# Nanobody mutations against a PAAR domain-containing protein

Target, a PAAR domain-containing protein from the Rhizobium/Agrobacterium group: MPQPVSLKGHQHKCPVHDHEGGPITATQQSFVTVNGVAIATVGDVCVCTGIPTDDQIAEGSTLAFVEGKKIARLNDKCAHGGEIVEGITWIKFD

Starting nanobody (VHH): QVQLQESGGGLVQAGGSLRLSCAASGRTFRILVMGWFRQAPGKEREFVAAINWNNGKTKYVDSVKGRFTISRDNSKNTVYLEMNSLKPEDTAVYYCGALILPPEGPSTLTGRTYWGQGTQVTVSS

A model of the two together, with the target as the first chain:
Amino acid sequence: MPQPVSLKGHQHKCPVHDHEGGPITATQQSFVTVNGVAIATVGDVCVCTGIPTDDQIAEGSTLAFVEGKKIARLNDKCAHGGEIVEGITWIKFD
Amino acid sequence: QVQLQESGGGLVQAGGSLRLSCAASGRTFRILVMGWFRQAPGKEREFVAAINWNNGKTKYVDSVKGRFTISRDNSKNTVYLEMNSLKPEDTAVYYCGALILPPEGPSTLTGRTYWGQGTQVTVSS
């Protein structure tokens, strides 16, 4: 099911007590952008803002890639067990 | 329906050159990136090179920098890979890949990477 593409700065939620989720802060690629903002991919860093710690995007599209890296989307899982909760609603990837 | 058609593969001696082409056809309404991947027997498909369709910026895997050049012809929806100083390690099936966003509705783009059938490049020593 196609989901909105996620970008640097988009939010994730984290279920781990006191982590509180936060933005995607570091992207592995800056080659492909939407409105000048980098598309997120699997392995990118999303920080937790409660207890400061790094989470990572763990899942992405199996059909859409940038530099061989899976494109990350709304609802894709993060390593701490949460998911991305923000995306560009008019640009989706399968 | 988007189709990618590769051409230009073949057998060449080490140190030689080949030029690959890939033309995109069908519903190719918003190309973001076109590029090349390769797969050697028993290995996973690896990224080789890409060109950003909007601004022409290029990216290469380290092992081909200085030897391979990617270019494009926007009017033909075609990407090229000039491969020079070829090594036996470059032997692989080369796949064209294109990240494309066709319209799904009046205000929504839904995309994926489309792949060509692959073209064999064999570099003999």

In the starting model, the nanobody's CDR1 and CDR2 lay against target Phe31, while its framework met the target's Phe65–Gly68 loop. CDR3 made backbone hydrogen bonds to target Leu63 and the Trp90–Asp94 stretch. Numbering is sequential along each chain, without an antibody scheme.

All structures and outcomes were computed, and none was tested experimentally. Each mutant was built from and compared with the reference, the best nanobody so far.

## p.Val33Glu + p.Thr110Val

This pair gave a likely better binder and became the reference. In CDR1, Glu33 kept touching target Phe31, traded Val32 for Val66 and hydrogen-bonded to the Glu67 backbone, which valine's side chain cannot do. In CDR3, Val110 kept target Pro2 but lost Lys92. Neither mutation could be credited alone.

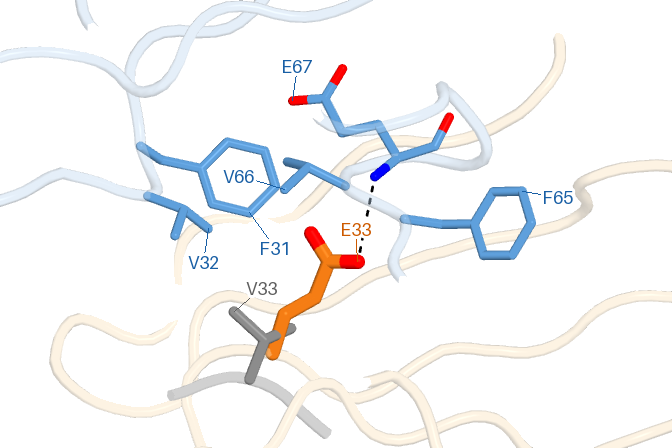
The p.Val33Glu site near target Phe31, Val66 and Glu67, with the old side chain gray, the new one orange and target residues blue. In every panel, a dashed line is a polar contact in that particular model; the text goes by what most predictions agree on, which may be fewer bonds.

## p.Val110Gln + p.Arg112Leu

This mutant was predicted to grip the target less firmly. Gln110 added a hydrogen bond to target Asp94, and Leu112 rested on target Leu63, which arginine had only grazed. These apparent gains did not explain the decline.

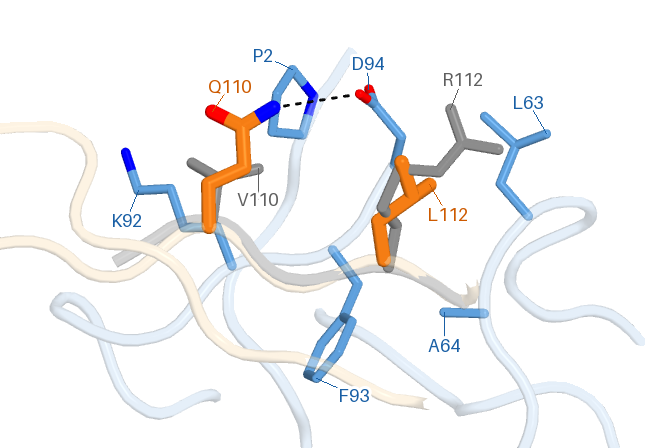
The p.Val110Gln + p.Arg112Leu sites with target Pro2, Leu63 and Asp94.

## p.Glu33Ser + p.Asn52Met

Predicted engagement faded sharply, and no reliable complex emerged. In CDR2, Asn52 had touched target Phe31 and hydrogen-bonded to its backbone. Methionine lacks that amide and serine lacks glutamate's reach, so both polar anchors may have gone.

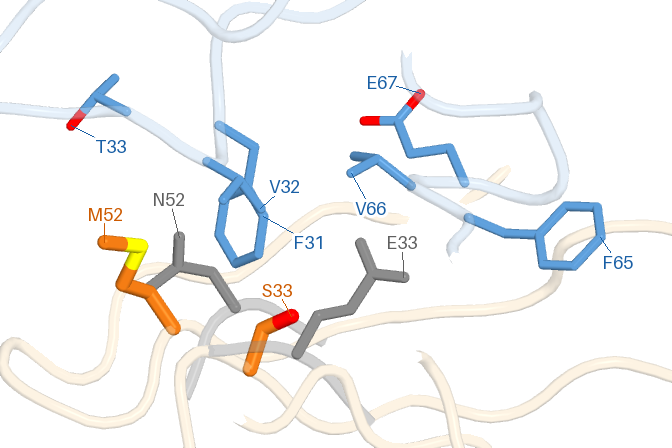
The p.Glu33Ser + p.Asn52Met sites with target Phe31 and Glu67.

## p.Glu33Gly + p.Leu109Arg

These changes made a likely much poorer binder, with no dependable placement. Glycine removed the side chain facing target Phe31 and Val66. Arginine put a positive charge where CDR3 had paired with the backbone of target Trp90 and Lys92. Either could have been responsible.

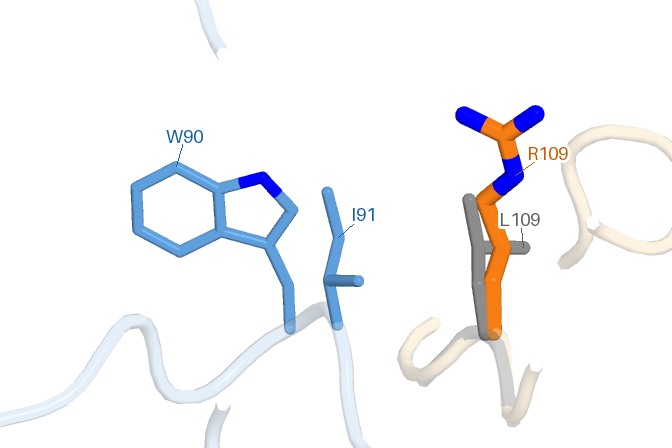
The p.Leu109Arg site with target Trp90 and Ile91.

## p.Leu99Ile + p.Leu101Gly

The predicted grip was far weaker, and the binding position became uncertain. Both CDR3 leucines had covered target Phe93, with Leu99 also reaching Ala64 and Ile71. Reshaping one side chain and deleting the other plausibly uncovered this hydrophobic patch.

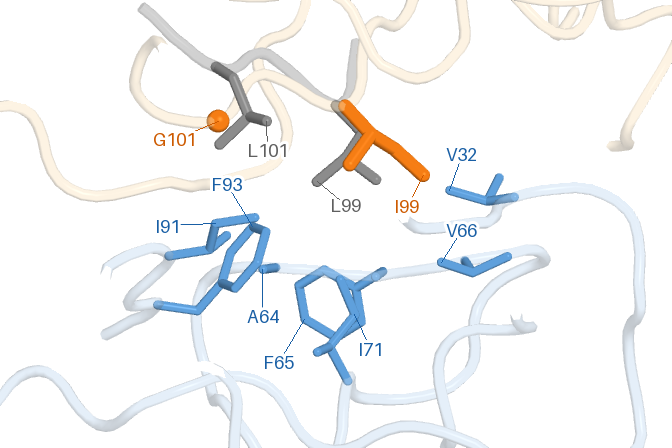
The p.Leu99Ile + p.Leu101Gly sites with target Ala64, Ile71 and Phe93.

## p.Glu33Arg + p.Val110Trp

Engagement likely fell steeply, with no credible complex to inspect. Arginine reversed the charge beside the target's Glu67 backbone, and tryptophan added bulk beside target Pro2. Crowding at either place was possible.

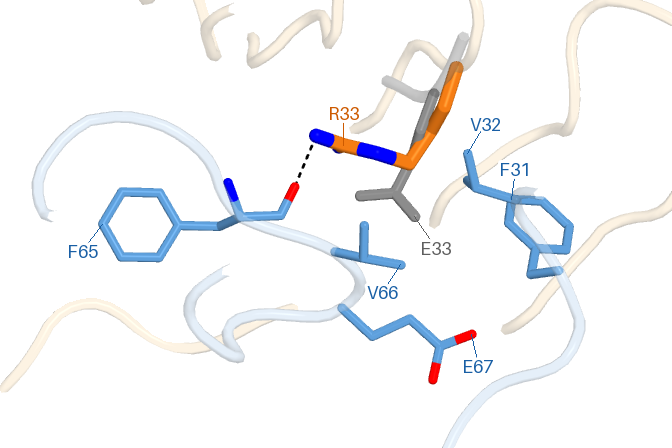
The p.Glu33Arg site with target Phe31, Val66 and Glu67.

## p.Glu33Leu + p.Thr108Ala

This mutant was likely on par with the reference. Leu33 lost the hydrogen bond but lay against target Phe31, Val32 and Val66, suggesting that nonpolar contact could substitute. In CDR3, Ala108 only brushed target Trp90, whereas threonine had met Trp90 and Lys92.

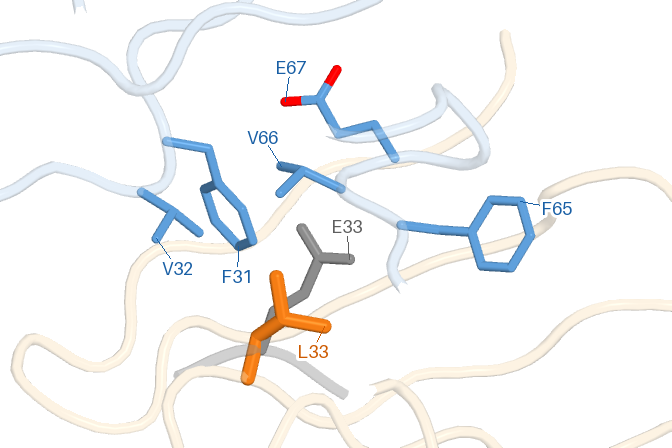
The p.Glu33Leu site with target Phe31, Val32 and Val66.

## p.Glu33Ala + p.Pro102Leu

This pair was predicted to grip more firmly and was carried forward. Ala33 only skimmed target Phe31 and Val32, while binder Ala50 and Lys59 regained Phe31 and Gly111 bonded to the target's Asp94 backbone. Position 102 made no lasting target contact before or after, so any contribution was probably indirect, perhaps through CDR3 shape.

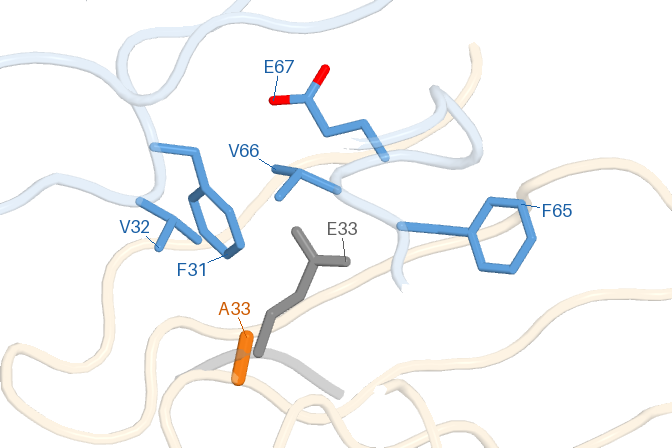
The p.Glu33Ala site with target Phe31 and Val32.

## p.Val110Ser + p.Thr113Asp

Modelled engagement dropped markedly. Ser110 lost target Pro2. In CDR3, Asp113 kept threonine's hydrogen bonds but leaned on target Ala64 instead of Phe65, a nonpolar setting that may not suit a charge. Binder Phe37 and Phe47 lost target Gly68 and Glu67, despite a new salt bridge from binder Lys59 to Glu67.

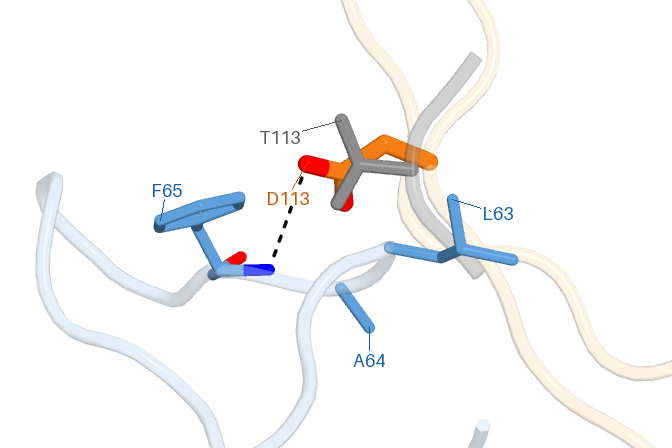
The p.Thr113Asp site with target Leu63, Ala64 and Phe65.

## p.Ala50Leu + p.Thr108Ile

The result was likely about as good a binder as the reference. In CDR2, Leu50 added target Glu67 to its Phe31 contact, and Ile108 added target Trp90 to Lys92. The extra contact brought no clear benefit.

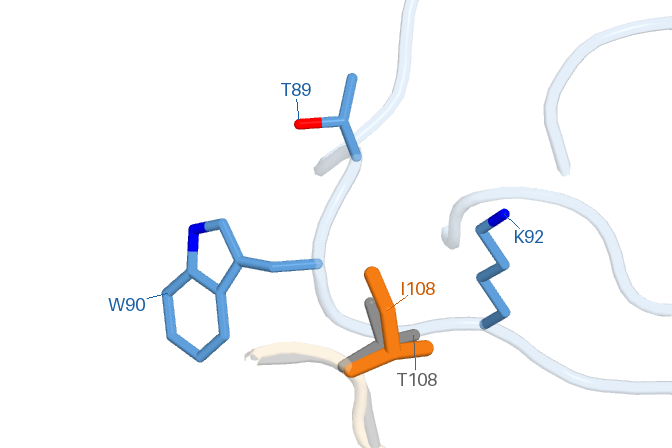
The p.Thr108Ile site with target Trp90 and Lys92.

## p.Leu32Tyr + p.Val110Tyr

This mutant was expected to hold the target less tightly. In CDR1, Tyr32 kept target Val32 and hydrogen-bonded to the Thr33 backbone, while Tyr110 bonded to target Asp94. However, binder Leu99 lost target Phe93 and Gly111 lost its Asp94 bond, suggesting that the rings displaced existing contacts.

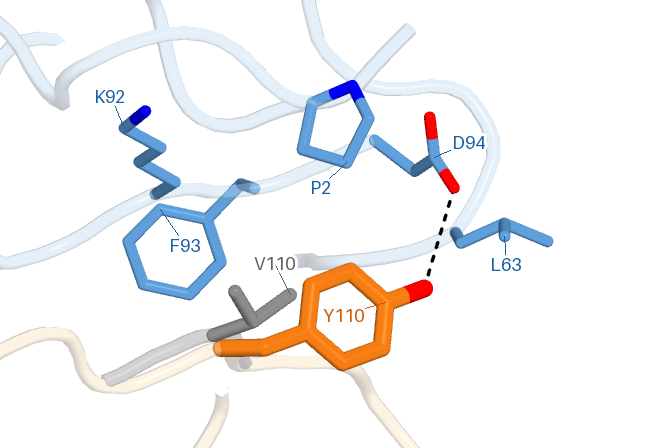
The p.Val110Tyr site with target Pro2 and Asp94.

## p.Ala33Glu + p.Thr108Ile

Engagement likely intensified, and this mutant became the reference. Glu33 restored close contact with target Phe31 and Val66 and the Glu67 backbone bond. Ile108 settled on target Trp90 instead of Lys92, a natural pairing of nonpolar side chain and aromatic ring. Their separate contributions remained unresolved.

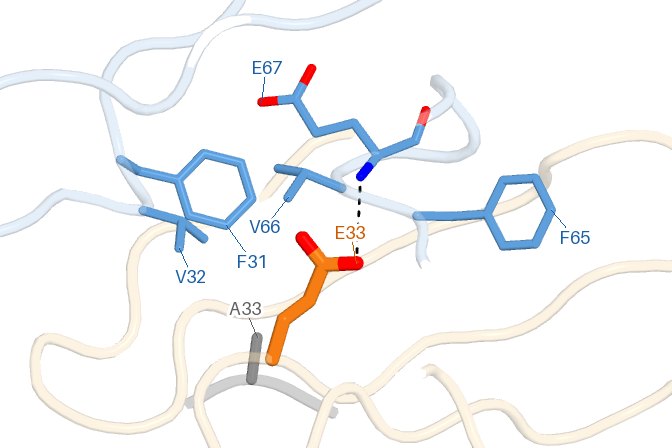
The p.Ala33Glu site with target Phe31, Val66 and Glu67.

## p.Glu33Leu + p.Gly111Ser

This pair made a likely far poorer binder. Leu33 again lost the hydrogen bond. Ser111 kept its backbone pairing but touched target Phe93, which binder Leu101 lost. Because Leu33 had been tolerated earlier, crowding by serine was the likelier cause.

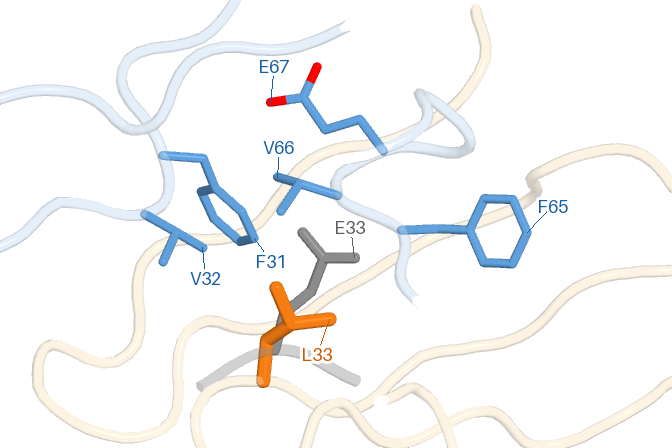
The p.Glu33Leu site with target Phe31, Val66 and Glu67.

## p.Leu109Gln + p.Gly111Pro

The computed grip loosened greatly. Backbone pairing with target Trp90, Lys92 and Asp94 disappeared, leaving Gln109 in glancing contact and Pro111 against target Ile91. Proline lacks a backbone NH and restricts the chain, which probably helped break the pairing.

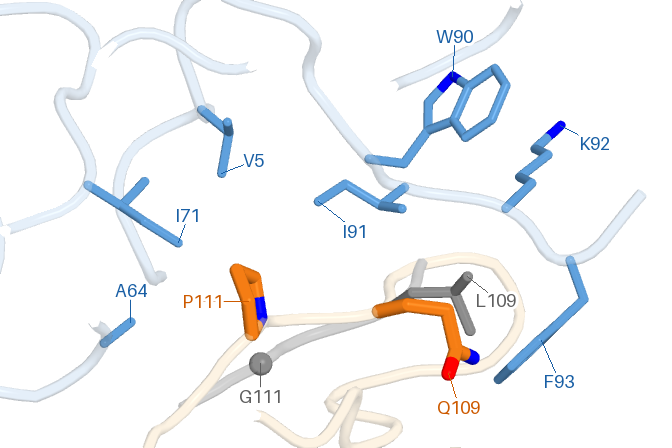
The p.Leu109Gln + p.Gly111Pro sites with target Trp90, Ile91 and Lys92.

## p.Glu33Val + p.Thr113Trp

Engagement likely weakened greatly. Val33 lost target Val66 and the Glu67 bond, while Trp113 touched target Phe65 but lost threonine's bond to its backbone. Binder Phe37 and Phe47 also lost target Gly68 and Glu67, suggesting a poorer fit along that loop.

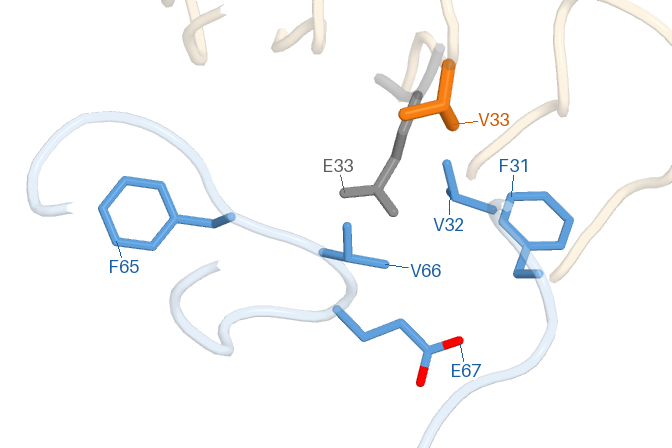
The p.Glu33Val site with target Phe31, Val32 and Glu67.

## p.Leu99Met + p.Leu109Ile

These substitutions gave a likely much poorer binder. Met99 traded target Ile71 for Phe65, and Ile109 kept its backbone pairing. Leucine's shape may have mattered, but such small contact changes did not account for the size of the drop.

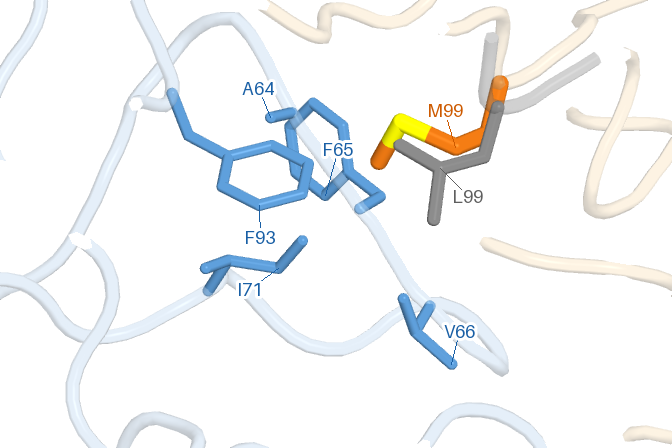
The p.Leu99Met site with target Phe65, Ile71 and Phe93.

## p.Ile51Leu + p.Ser107Met

This mutant was predicted to grip about as firmly as the reference. Before and after, CDR2 position 51 only grazed target Phe31, and CDR3 position 107 only grazed target Trp90. Their peripheral placement probably explained the tolerance.

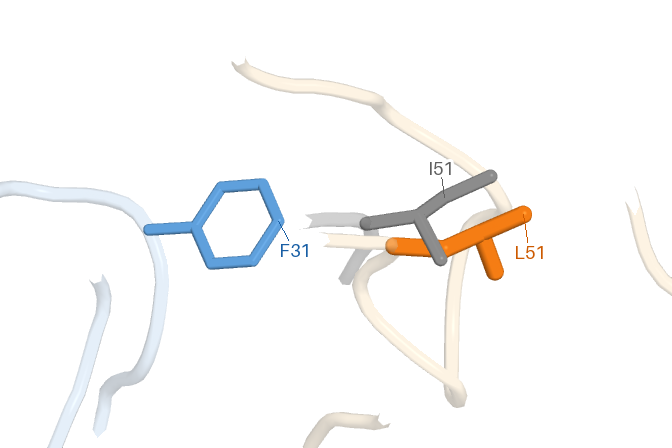
The p.Ile51Leu site with target Phe31.

## p.Glu33Ile + p.Val110Gln

Engagement likely faded. Ile33 gained target Val32 but lost the Glu67 bond, and binder Leu32, Phe47 and Lys57 lost contacts. Gln110 again bonded to target Asp94 without an overall gain.

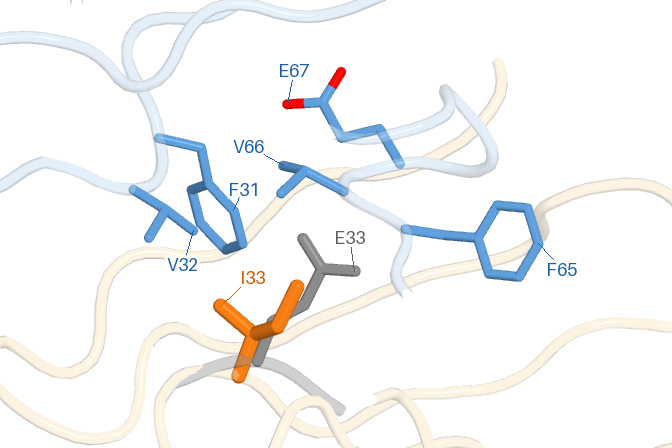
The p.Glu33Ile site with target Phe31, Val32 and Val66.

## Final design and target preferences

The best design carried p.Val33Glu + p.Pro102Leu + p.Thr108Ile + p.Thr110Val. It was predicted to bind far better than the starting nanobody, with a confidently modelled interface.

Final sequence: QVQLQESGGGLVQAGGSLRLSCAASGRTFRILEMGWFRQAPGKEREFVAAINWNNGKTKYVDSVKGRFTISRDNSKNTVYLEMNSLKPEDTAVYYCGALILLPEGPSILVGRTYWGQGTQVTVSS

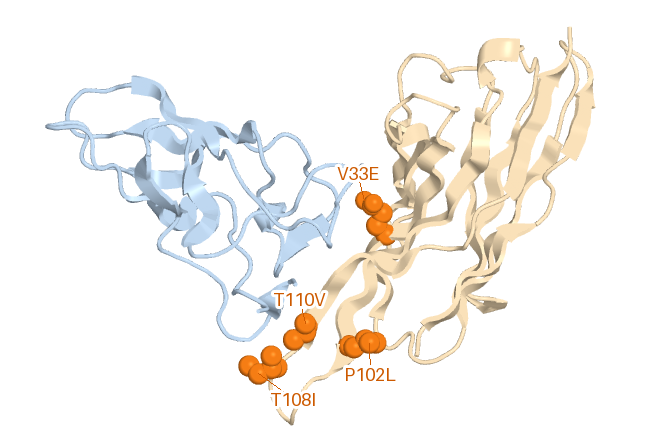
The final complex, with the target pale blue, the binder pale orange and side chains differing from the start as orange spheres.

Because mutations came in pairs, preferences at single positions remained inferences. The predictions favored CDR3 backbone pairing with target Trp90, Lys92 and Asp94 through binder Leu109 and Gly111, and leucines at binder positions 99 and 101 over target Phe93. They also favored Thr113, small and hydrogen-bonding, beside target Leu63 and Phe65, and compact, nonpolar Val110 against target Pro2. The best design retained Asn52 at target Phe31 and aromatic framework residues along the Phe65–Gly68 loop.

Binder position 33 was more permissive: glutamate reached the target's Glu67 backbone, but alanine and leucine also appeared in competitive designs. Ile108 suited target Trp90 without being essential, and Leu102 had no direct role in contact.

The predictions argued against adding a side chain at binder position 111, replacing the leucines at 99, 101 or 109, placing charge or bulk at 113, and enlarging 110 to gain a hydrogen bond with target Asp94.